Substitutions in a nanobody against a Mycolicibacterium CdiI immunity protein

The surface that the binder covered was mostly helical, formed by one stretch near the middle of the target's first half and another running toward its C terminus. It mixed polar and charged side chains with nonpolar patches of valine, isoleucine, alanine and glycine. The target was a CdiI immunity protein domain-containing protein from Mycolicibacterium, possibly just one domain of it, and the binder was a nanobody of 122 residues. All structures and outcomes here came from a structural model, so they are plausible predictions that no experiment has checked.

Target sequence: MSEDSVSYAIQQFFGGNFHQDWDLEAENWQSVIDNYAVGKGPSRLHALAQDIDDLRQMHGEDELKVLMPRRAHAAYNPRPITYKEWLGLVADRLRGHAAAIEGGAAH

Starting nanobody: QVQLVESGGGSAQPGGSLRLSCAVSGSLSSSNIMGWFRQAPGKQRELVARIASNGRYTNYADSVKGRFTISRDNGWNTVYLQSNSLKPEDSAVYYCNVVQFSPDSSEPSVYWGQGTQVTVSS

The two are predicted to dock like this:
């Protein structure tokens, strides 16, 4: 069991996309999500959004302040909003991309 | 409000090339995804290619990999599709699109052009 508080998918996503140099390739966190989503299909986007929802629902803000940088390897600091709020926005944006892909292909 | 105008469609012979362009006007967010879809008669619309705002992250349908190249010019808000080694099965109406989010909504805004016809015949 990879570190009891953080799944492998969460570590890969945040460690790979919100590493200490994340802002060399993206203007803001929204751009990080958009760049990630370009190469992903809807099912992978939905699965990641669900993993993030599970994470933010299972932990309080004080726990997330420690676990996001230390276990998920996220270098991004979401202040002034909380990690809990930010993770919700990330999951929502991932689902929005999934919906846009699904809607474009279905017609 | 965002408006998209495609150009560059037309006829080509097998093995030929066409360069599609899509000029985007209106209020674009700083982060957006531009792309090309296509629809042949009697078929569902399918993704051809997508490109992120930074111009570096791209995605292609398997059927066009190695033959088509998507690019964008953010100075002119224009997305391009360089379509090489064209085949009859590439014949379709090609649509550009933009996906972006408003600041106060988790629902994406998706904008489509009117389409440009590509016809590949011998």
């Amino acid at each position: 069991m990879s570190e009891d508080s953080v799944s492998y998918a969460i570590q890969q996503f945040f460690g790979g996309n919100f590493h200490q140099d994340w802002d060399l390739e993206a203007e803001n966190w929204q751009s990080v999500i958009d760049n990630y989503a370009v190469g992903k299909g809807p099912s992978r986007l939905h699965a990641l959004a669900q993993d993030i929802d599970d994470l933010r629902q299972m932990h309080g803000e004080d726990e997330l302040k420690v676990l996001m940088p230390r276990r998920a390897h996220a270098a991004y600091n979401p202040r002034p909003i909380t990690y809990k709020e930010w993770l919700g926005l990330v999951a929502d944006r991932l689902r929005g991309h999934a919906a846009a892909i699904e809607g474009g292909a279905a017609h | 409000q965002v408006q998209l105008v495609e150009s560059g469609g037309g006829s080509a012979q097998p093995g030929g090339s066409l360069r599609l362009s899509c000029a985007v006007s209106g209020s674009l967010s700083s982060s957006n995804i531009m792309g090309w879809f296509r629809q042949a008669p009697g078929k569902q619309r399918e993704l051809v290619a997508r490109i992120a705002s930074n111009g570096r992250y791209t995605n292609y349908a398997d059927s066009v990999k190695g033959r088509f190249t998507i690019s964008r010019d953010n100075g002119w808000n224009t997305v391009y599709l360089q379509s090489n080694s064209l085949k009859p099965e590439d014949s379709a109406v090609y649509y550009c699109n933009v996906v972006q989010f408003s600041p106060d909504s988790s629902e994406p805004s998706v904008y489509w052009g009117q389409g440009t016809q590509v016809t590949v015949s011998s």

Residues are numbered sequentially along each chain, without an antibody numbering scheme. In the starting design, CDR1 and CDR2 lay mainly against the target's helical stretch from Ser31 to Gly39. CDR3 covered target residues from Asp92 to Ala100, and the framework met the target's Gly104 and His107. Each round was built on the running best and compared with it.

The first round put tyrosine in place of the binder's Phe101, in CDR3, and predicted affinity decreased sharply. The phenylalanine had rested against the target's Arg93, Gly96 and His97, where the glycine leaves the helix surface open to a close approach. The variant could not be placed on the target with confidence. Tyrosine adds only a hydroxyl, which may have lacked room or a polar partner. The starting design remained the running best.

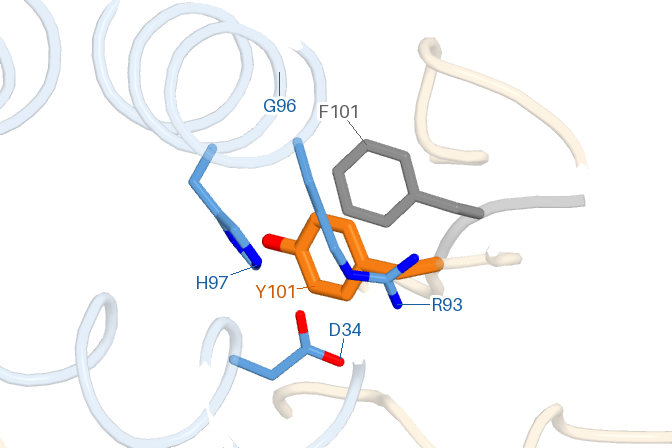
Tyrosine in place of Phe101, laid onto the earlier pose by target Asp34, Arg93, Gly96 and His97, with the old side chain gray, the new one orange and target residues blue. Only one of the repeated predictions is pictured each time, with dashes for its possible hydrogen bonds; only those that persist from model to model count as bonds in the text.

Alanine in place of Phe101 came next, with a large decrease in predicted affinity. No reliable binding arrangement emerged, and the change was dropped. A lone methyl group probably left bare the patch around the target's Gly96 that the ring had covered.

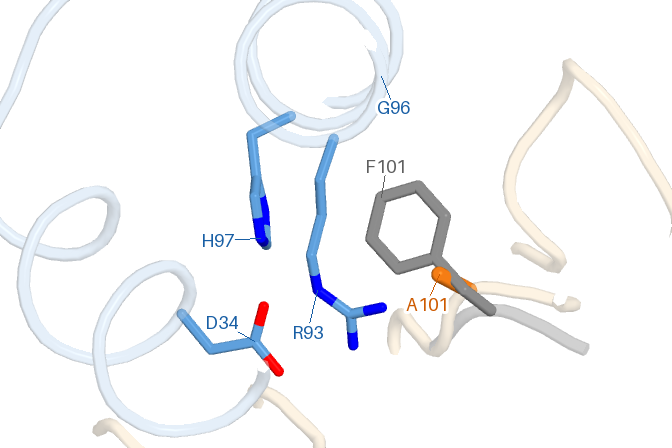
Alanine in place of Phe101, laid onto the earlier pose near target Arg93, Gly96 and His97.

With valine in place of Phe101 in the third round, predicted affinity again fell steeply. The binder's position was uncertain, and phenylalanine was retained. Valine is nonpolar but short, so the result suggested that spanning the target's Arg93, Gly96 and His97 took reach as well as hydrophobicity.

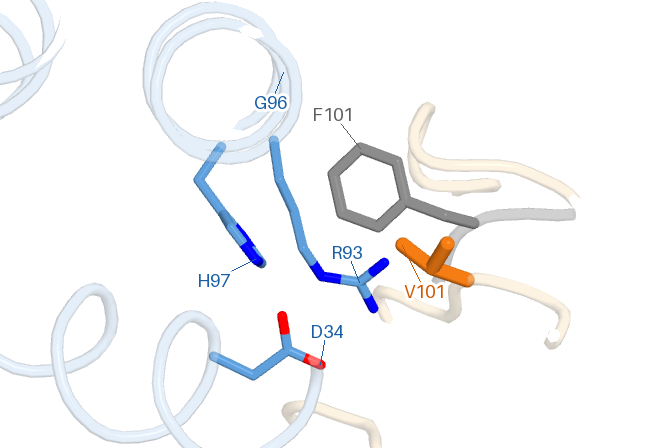
Valine in place of Phe101, with target Asp34, Arg93, Gly96 and His97.

The fourth round tried arginine in place of the binder's Ser31, in CDR1, and predicted affinity decreased greatly. The serine had hydrogen-bonded to the target's Asp34 and to the target's own Ser31, against which it also packed. Arginine can pair with aspartate, but this variant gave no dependable model of the complex and was discarded. Its long side chain may not have fitted where a small hydroxyl did.

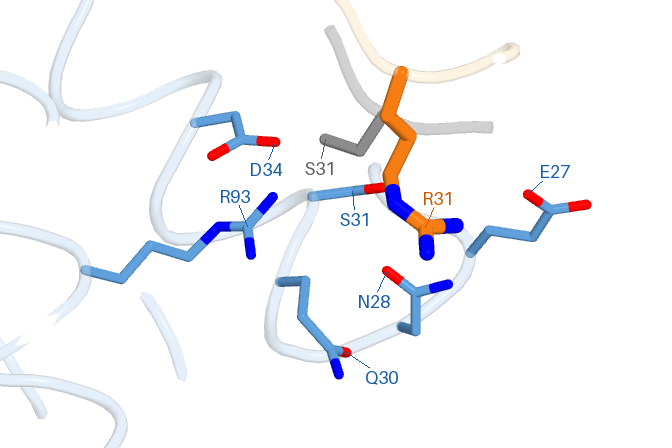
Arginine in place of binder Ser31, with target Glu27, Gln30, Ser31, Asp34 and Arg93.

The fifth round combined asparagine in place of the binder's Ser31, lysine in place of Arg56 and glutamate in place of Val110, and predicted affinity dropped a long way. Beforehand, the serine had made its hydrogen bonds, Arg56 in CDR2 had grazed the target's Glu25, and Val110 in CDR3 had sat against the target's Ala100. Afterward the model could not settle on a pose. A bulkier residue at 31 or a charge against alanine could each have been costly, but their effects could not be separated. The set was not kept.

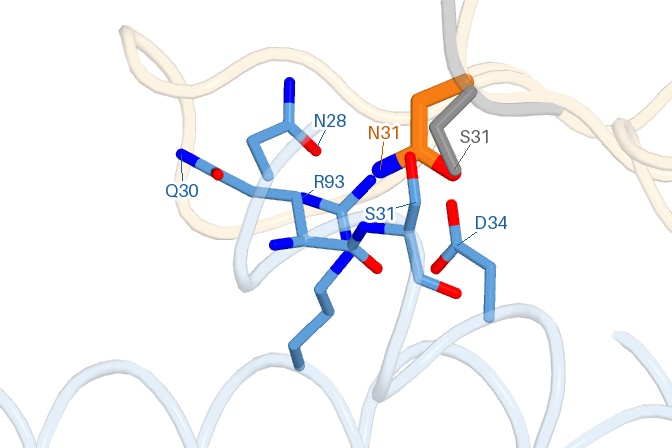
Asparagine in place of binder Ser31, laid onto the earlier pose near target Gln30, Ser31 and Asp34.

Isoleucine in place of the binder's Pro108, in CDR3, left predicted affinity about the same in the sixth round. It lay against the target's Gly96, as proline had, while the binder's Ser106 lost its contact with the target's Asp92. The new side chain found no additional partner, and proline stayed.

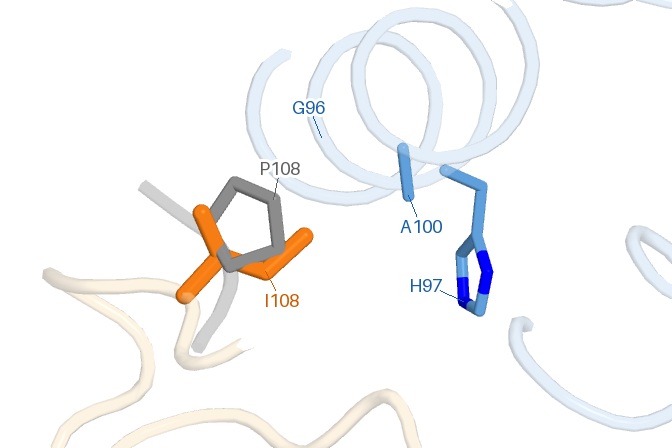
Isoleucine in place of Pro108, with target Gly96, His97 and Ala100.

In the seventh round, lysine in place of the binder's Arg56, this time alone, increased predicted affinity. Arginine had only brushed the target's Glu25, and lysine, also positively charged, made no lasting contact with the target. The contacts therefore did not explain the gain, although it did suggest that the fifth round's loss involved the other substitutions. This variant became the running best.

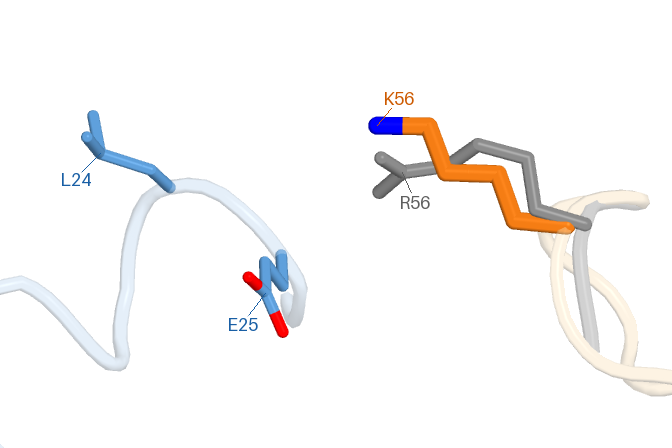
Lysine in place of Arg56, with target Leu24 and Glu25.

The eighth round placed isoleucine in place of the neighbouring Tyr57, and predicted affinity increased. Tyrosine had hydrogen-bonded to the target's Glu25 and leaned on Asn35. Isoleucine gave up that bond, kept the contact with Asn35 and added one with the target's Val38. In the framework, the binder's Gln39 gained a hydrogen bond to the backbone of the target's His107. Nonpolar packing on valine may have been worth more than a polar bond at the interface's edge. The isoleucine was carried forward along with Lys56.

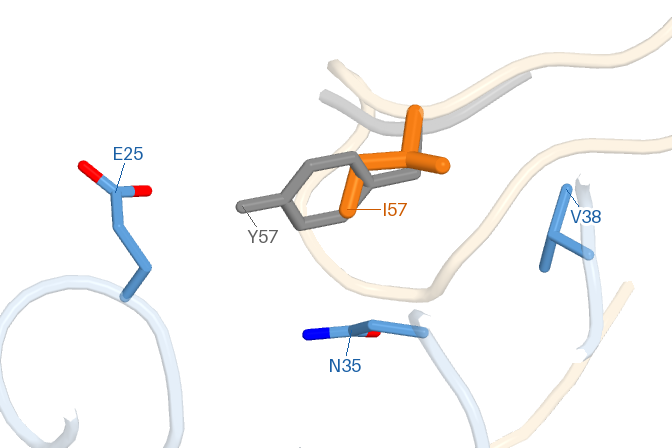
Isoleucine in place of Tyr57, with target Glu25, Asn35 and Val38.

Isoleucine in place of the binder's Phe101 followed in the ninth round, and predicted affinity decreased. Unlike the earlier replacements here, it kept a defined pose, still touching the target's Arg93, Gly96 and His97 and adding a hydrogen bond from its backbone to Arg93. It seemed large enough to occupy the site, though in this setting it may have covered it less fully than the ring. The running best was unchanged.

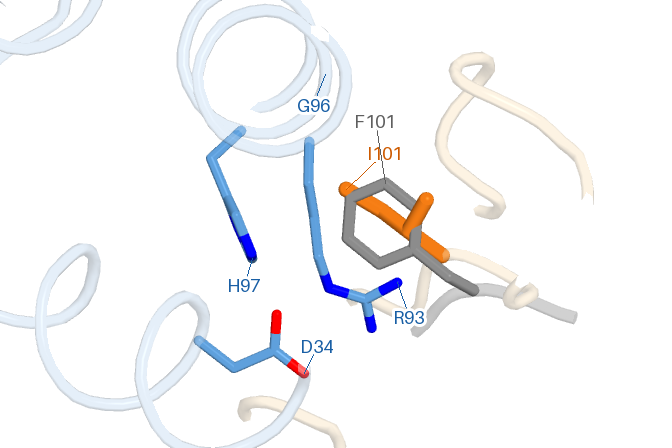
Isoleucine in place of Phe101, with target Asp34, Arg93, Gly96 and His97.

Leucine in place of the binder's Pro108 lowered predicted affinity in the tenth round. Like proline, it rested on the target's Gly96, but the binder lost both the Gln39 bond to His107 and the Ser106 contact with Asp92. That second contact had vanished without evident cost in the sixth round, so it was unlikely to be the whole explanation. Leucine was set aside.

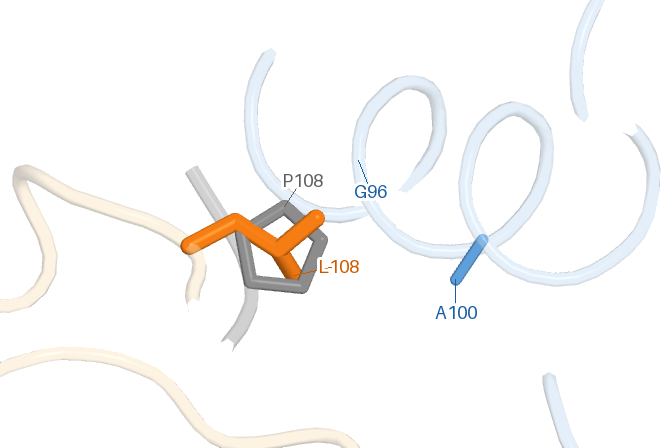
Leucine in place of Pro108, with target Gly96 and Ala100.

The eleventh round introduced arginine in place of the binder's Ala52, serine in place of Phe101 and alanine in place of Ser106, and the decrease in predicted affinity was large. Ala52 in CDR2 had lightly touched the target's Asn35 and Val38, Phe101 had covered its patch around Gly96, and Ser106 had met Asp92. No trustworthy pose remained, and the variant was rejected. The loss resembled those seen with other small residues at 101, but the accompanying changes could also have contributed.

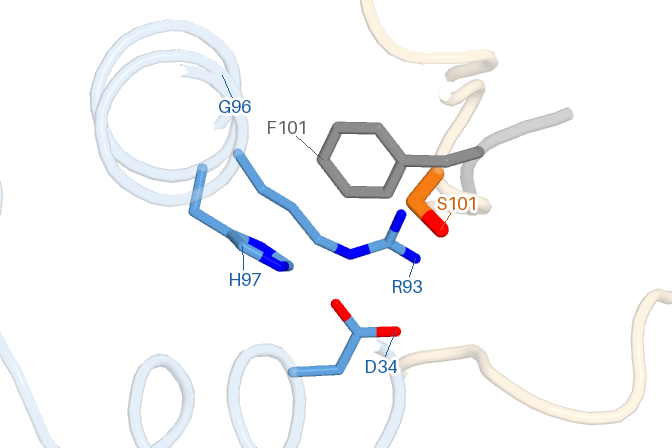
Serine in place of Phe101, laid onto the earlier pose near target Arg93, Gly96 and His97.

Predicted affinity decreased in the twelfth round, which had glycine in place of the binder's Ser105. This CDR3 serine had made no consistent target contact. Glycine came just within reach of the target's Arg93, and neighbouring Ser106 lost its contact with Asp92. Glycine's extra backbone freedom may have loosened the loop, and serine was retained.

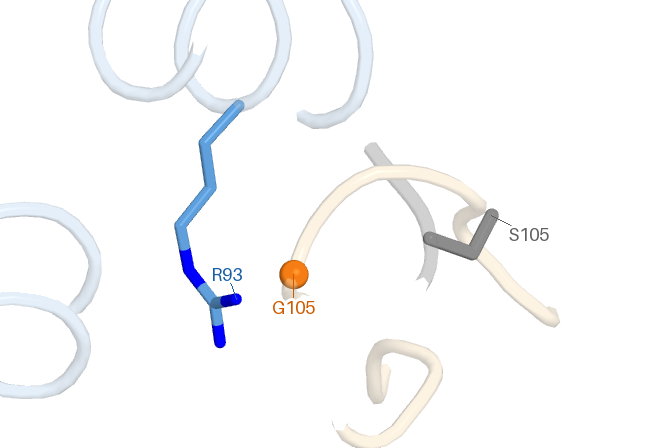
Glycine in place of Ser105 near target Arg93, with the old binder laid onto the new pose.

The thirteenth round brought together phenylalanine in place of the binder's Ser29, isoleucine in place of Phe101 and leucine in place of Pro108, and predicted affinity increased. Position 29, in CDR1, had no stable target contact before or after. Ile101 kept the packing on the target's Arg93, Gly96 and His97 and added its backbone bond to Arg93, while Leu108 now reached the target's Ala100 as well as Gly96. Between them, the binder's Ser102 gained a backbone hydrogen bond to Arg93, and Pro103 packed against the target's Gln30 and bonded to it through the backbone. The Ser106 contact with Asp92 was lost.

Ile101 and Leu108 had each lowered predicted affinity alone. Together they may have let CDR3 settle differently, but an indirect effect of Phe29 was also possible, so no single substitution could take the credit. All three entered the running best.

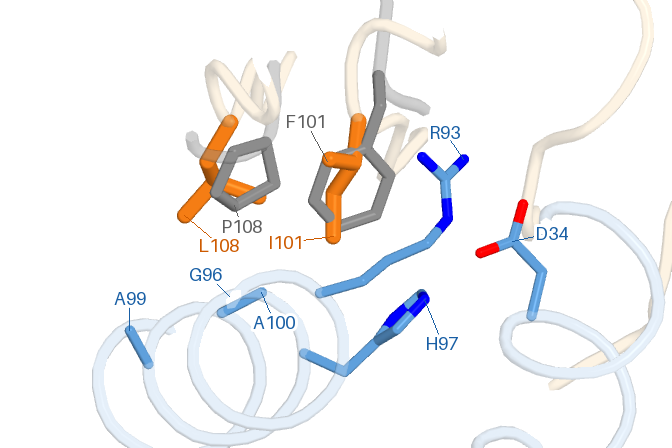
Isoleucine in place of Phe101 and leucine in place of Pro108, with target Arg93, Gly96, His97, Ala99 and Ala100.

Glycine in place of the binder's Ser31 sharply reduced predicted affinity in the fourteenth round and was not adopted. Serine had packed on the target's Ser31 and hydrogen-bonded to Asp34, whereas glycine made only faint contact with Asp34 and Arg93. Taken with the arginine result, this suggested that the site needed a side chain both small and able to donate a hydrogen bond.

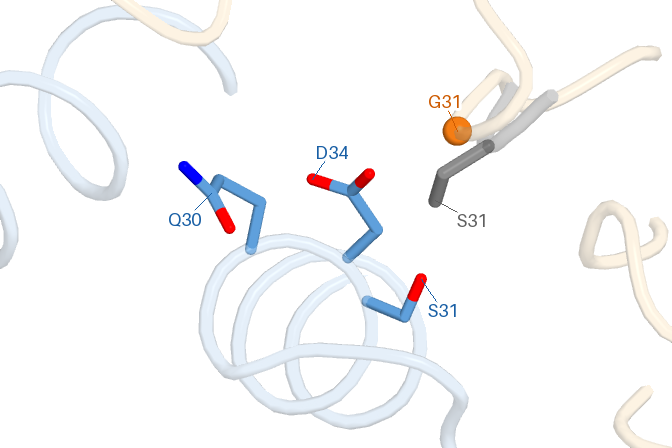
Glycine in place of binder Ser31, with target Gln30, Ser31 and Asp34.

The fifteenth round tested methionine in place of the binder's Thr58, in CDR2, with no appreciable change in predicted affinity. Both residues only skimmed the target's Val38, so the longer side chain apparently added no useful packing. Elsewhere, the binder's Val110 lost its contact with Ala100. Threonine stayed.

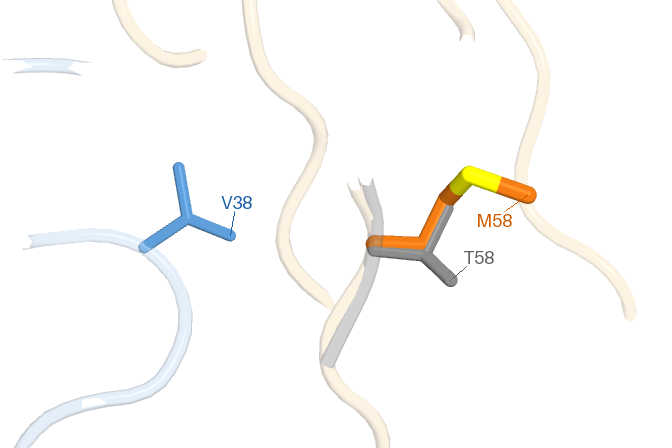
Methionine in place of Thr58, with target Val38.

Proline in place of the binder's Ile51, in the sixteenth round, caused a steep decrease in predicted affinity. This CDR2 isoleucine had scarcely touched the target's Val38, yet the variant had no convincing pose and was discarded. Proline restricts the backbone and lacks an amide hydrogen, so it may have distorted the strand carrying the binder's Arg50, which met the target's Ala37, Val38 and Ile101.

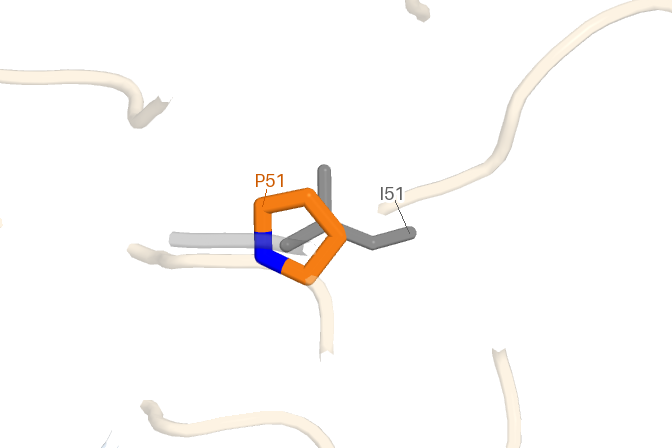
Proline in place of Ile51, laid onto the earlier pose, with no target residue close enough to be drawn.

With asparagine in place of the binder's Ser30 in the seventeenth round, predicted affinity held about steady. The CDR1 serine had been in slight contact with the target's Glu27, and asparagine formed a hydrogen bond to it. A bond to this loop residue may have done little more than replace bonds to water. The running best kept its serine.

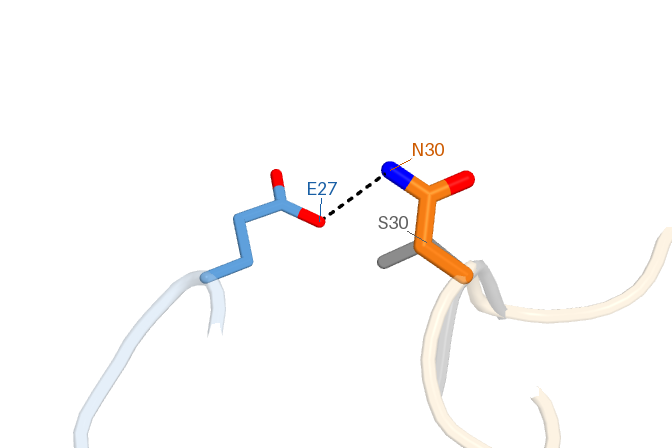
Asparagine in place of Ser30, with target Glu27.

The eighteenth round put serine in place of the binder's Val99, in CDR3, and predicted affinity decreased markedly. Valine had packed against the target's Ala100, which serine hardly reached. The binder's Val110 also lost Ala100, and Leu108 left Gly96 and gained the target's Ala99. A small polar residue probably unsettled the nonpolar cluster on this helix, and valine was retained.

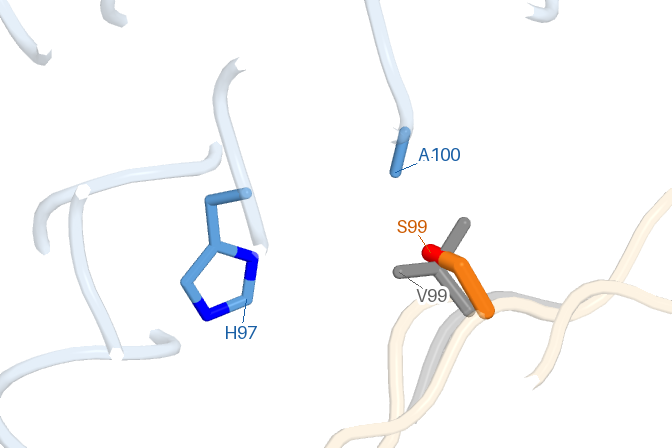
Serine in place of Val99, with target His97 and Ala100.

The best design overall was the one from the thirteenth round, carrying Phe29, Lys56, Ile57, Ile101 and Leu108. Its predicted affinity was far higher than that of the starting design, and its interface was modelled with confidence.

Final nanobody: QVQLVESGGGSAQPGGSLRLSCAVSGSLFSSNIMGWFRQAPGKQRELVARIASNGKITNYADSVKGRFTISRDNGWNTVYLQSNSLKPEDSAVYYCNVVQISPDSSELSVYWGQGTQVTVSS

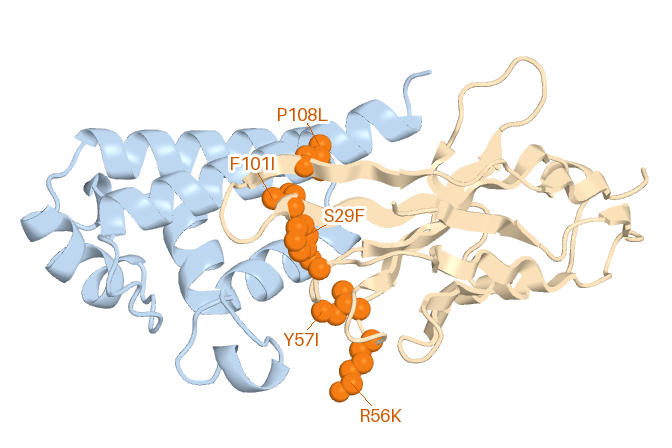
The final complex, with the target pale blue, the binder pale orange and the side chains that differ from the start as orange spheres.

The predictions favored nonpolar cover for the target's Gly96, His97 and Ala100, supplied by the binder's Val99, Leu108, Val110 and position 101. That position needed a sizeable hydrophobic side chain, either phenylalanine or, in the company of Phe29 and Leu108, isoleucine. The latter combination also came with backbone hydrogen bonds from CDR3 to the target's Arg93 and Gln30. On the other helical stretch, the models favored serine at binder position 31 to bond with Asp34, and isoleucine at 57 to join the binder's Ile33, Arg50 and Asn59 around Val38. Lysine was preferred to arginine at 56 for no visible reason. Framework Phe37, Arg45 and Trp112 met the target's Gly104 in both the starting and final designs, though they were never varied.

The predictions argued against tyrosine or small residues at binder position 101, arginine or glycine at 31, serine at 99, proline at 51 and glycine at 105. They gave little reason to pursue hydrogen bonds to the target's Glu25 or Glu27, and they favored judging CDR3 substitutions in combination as well as singly.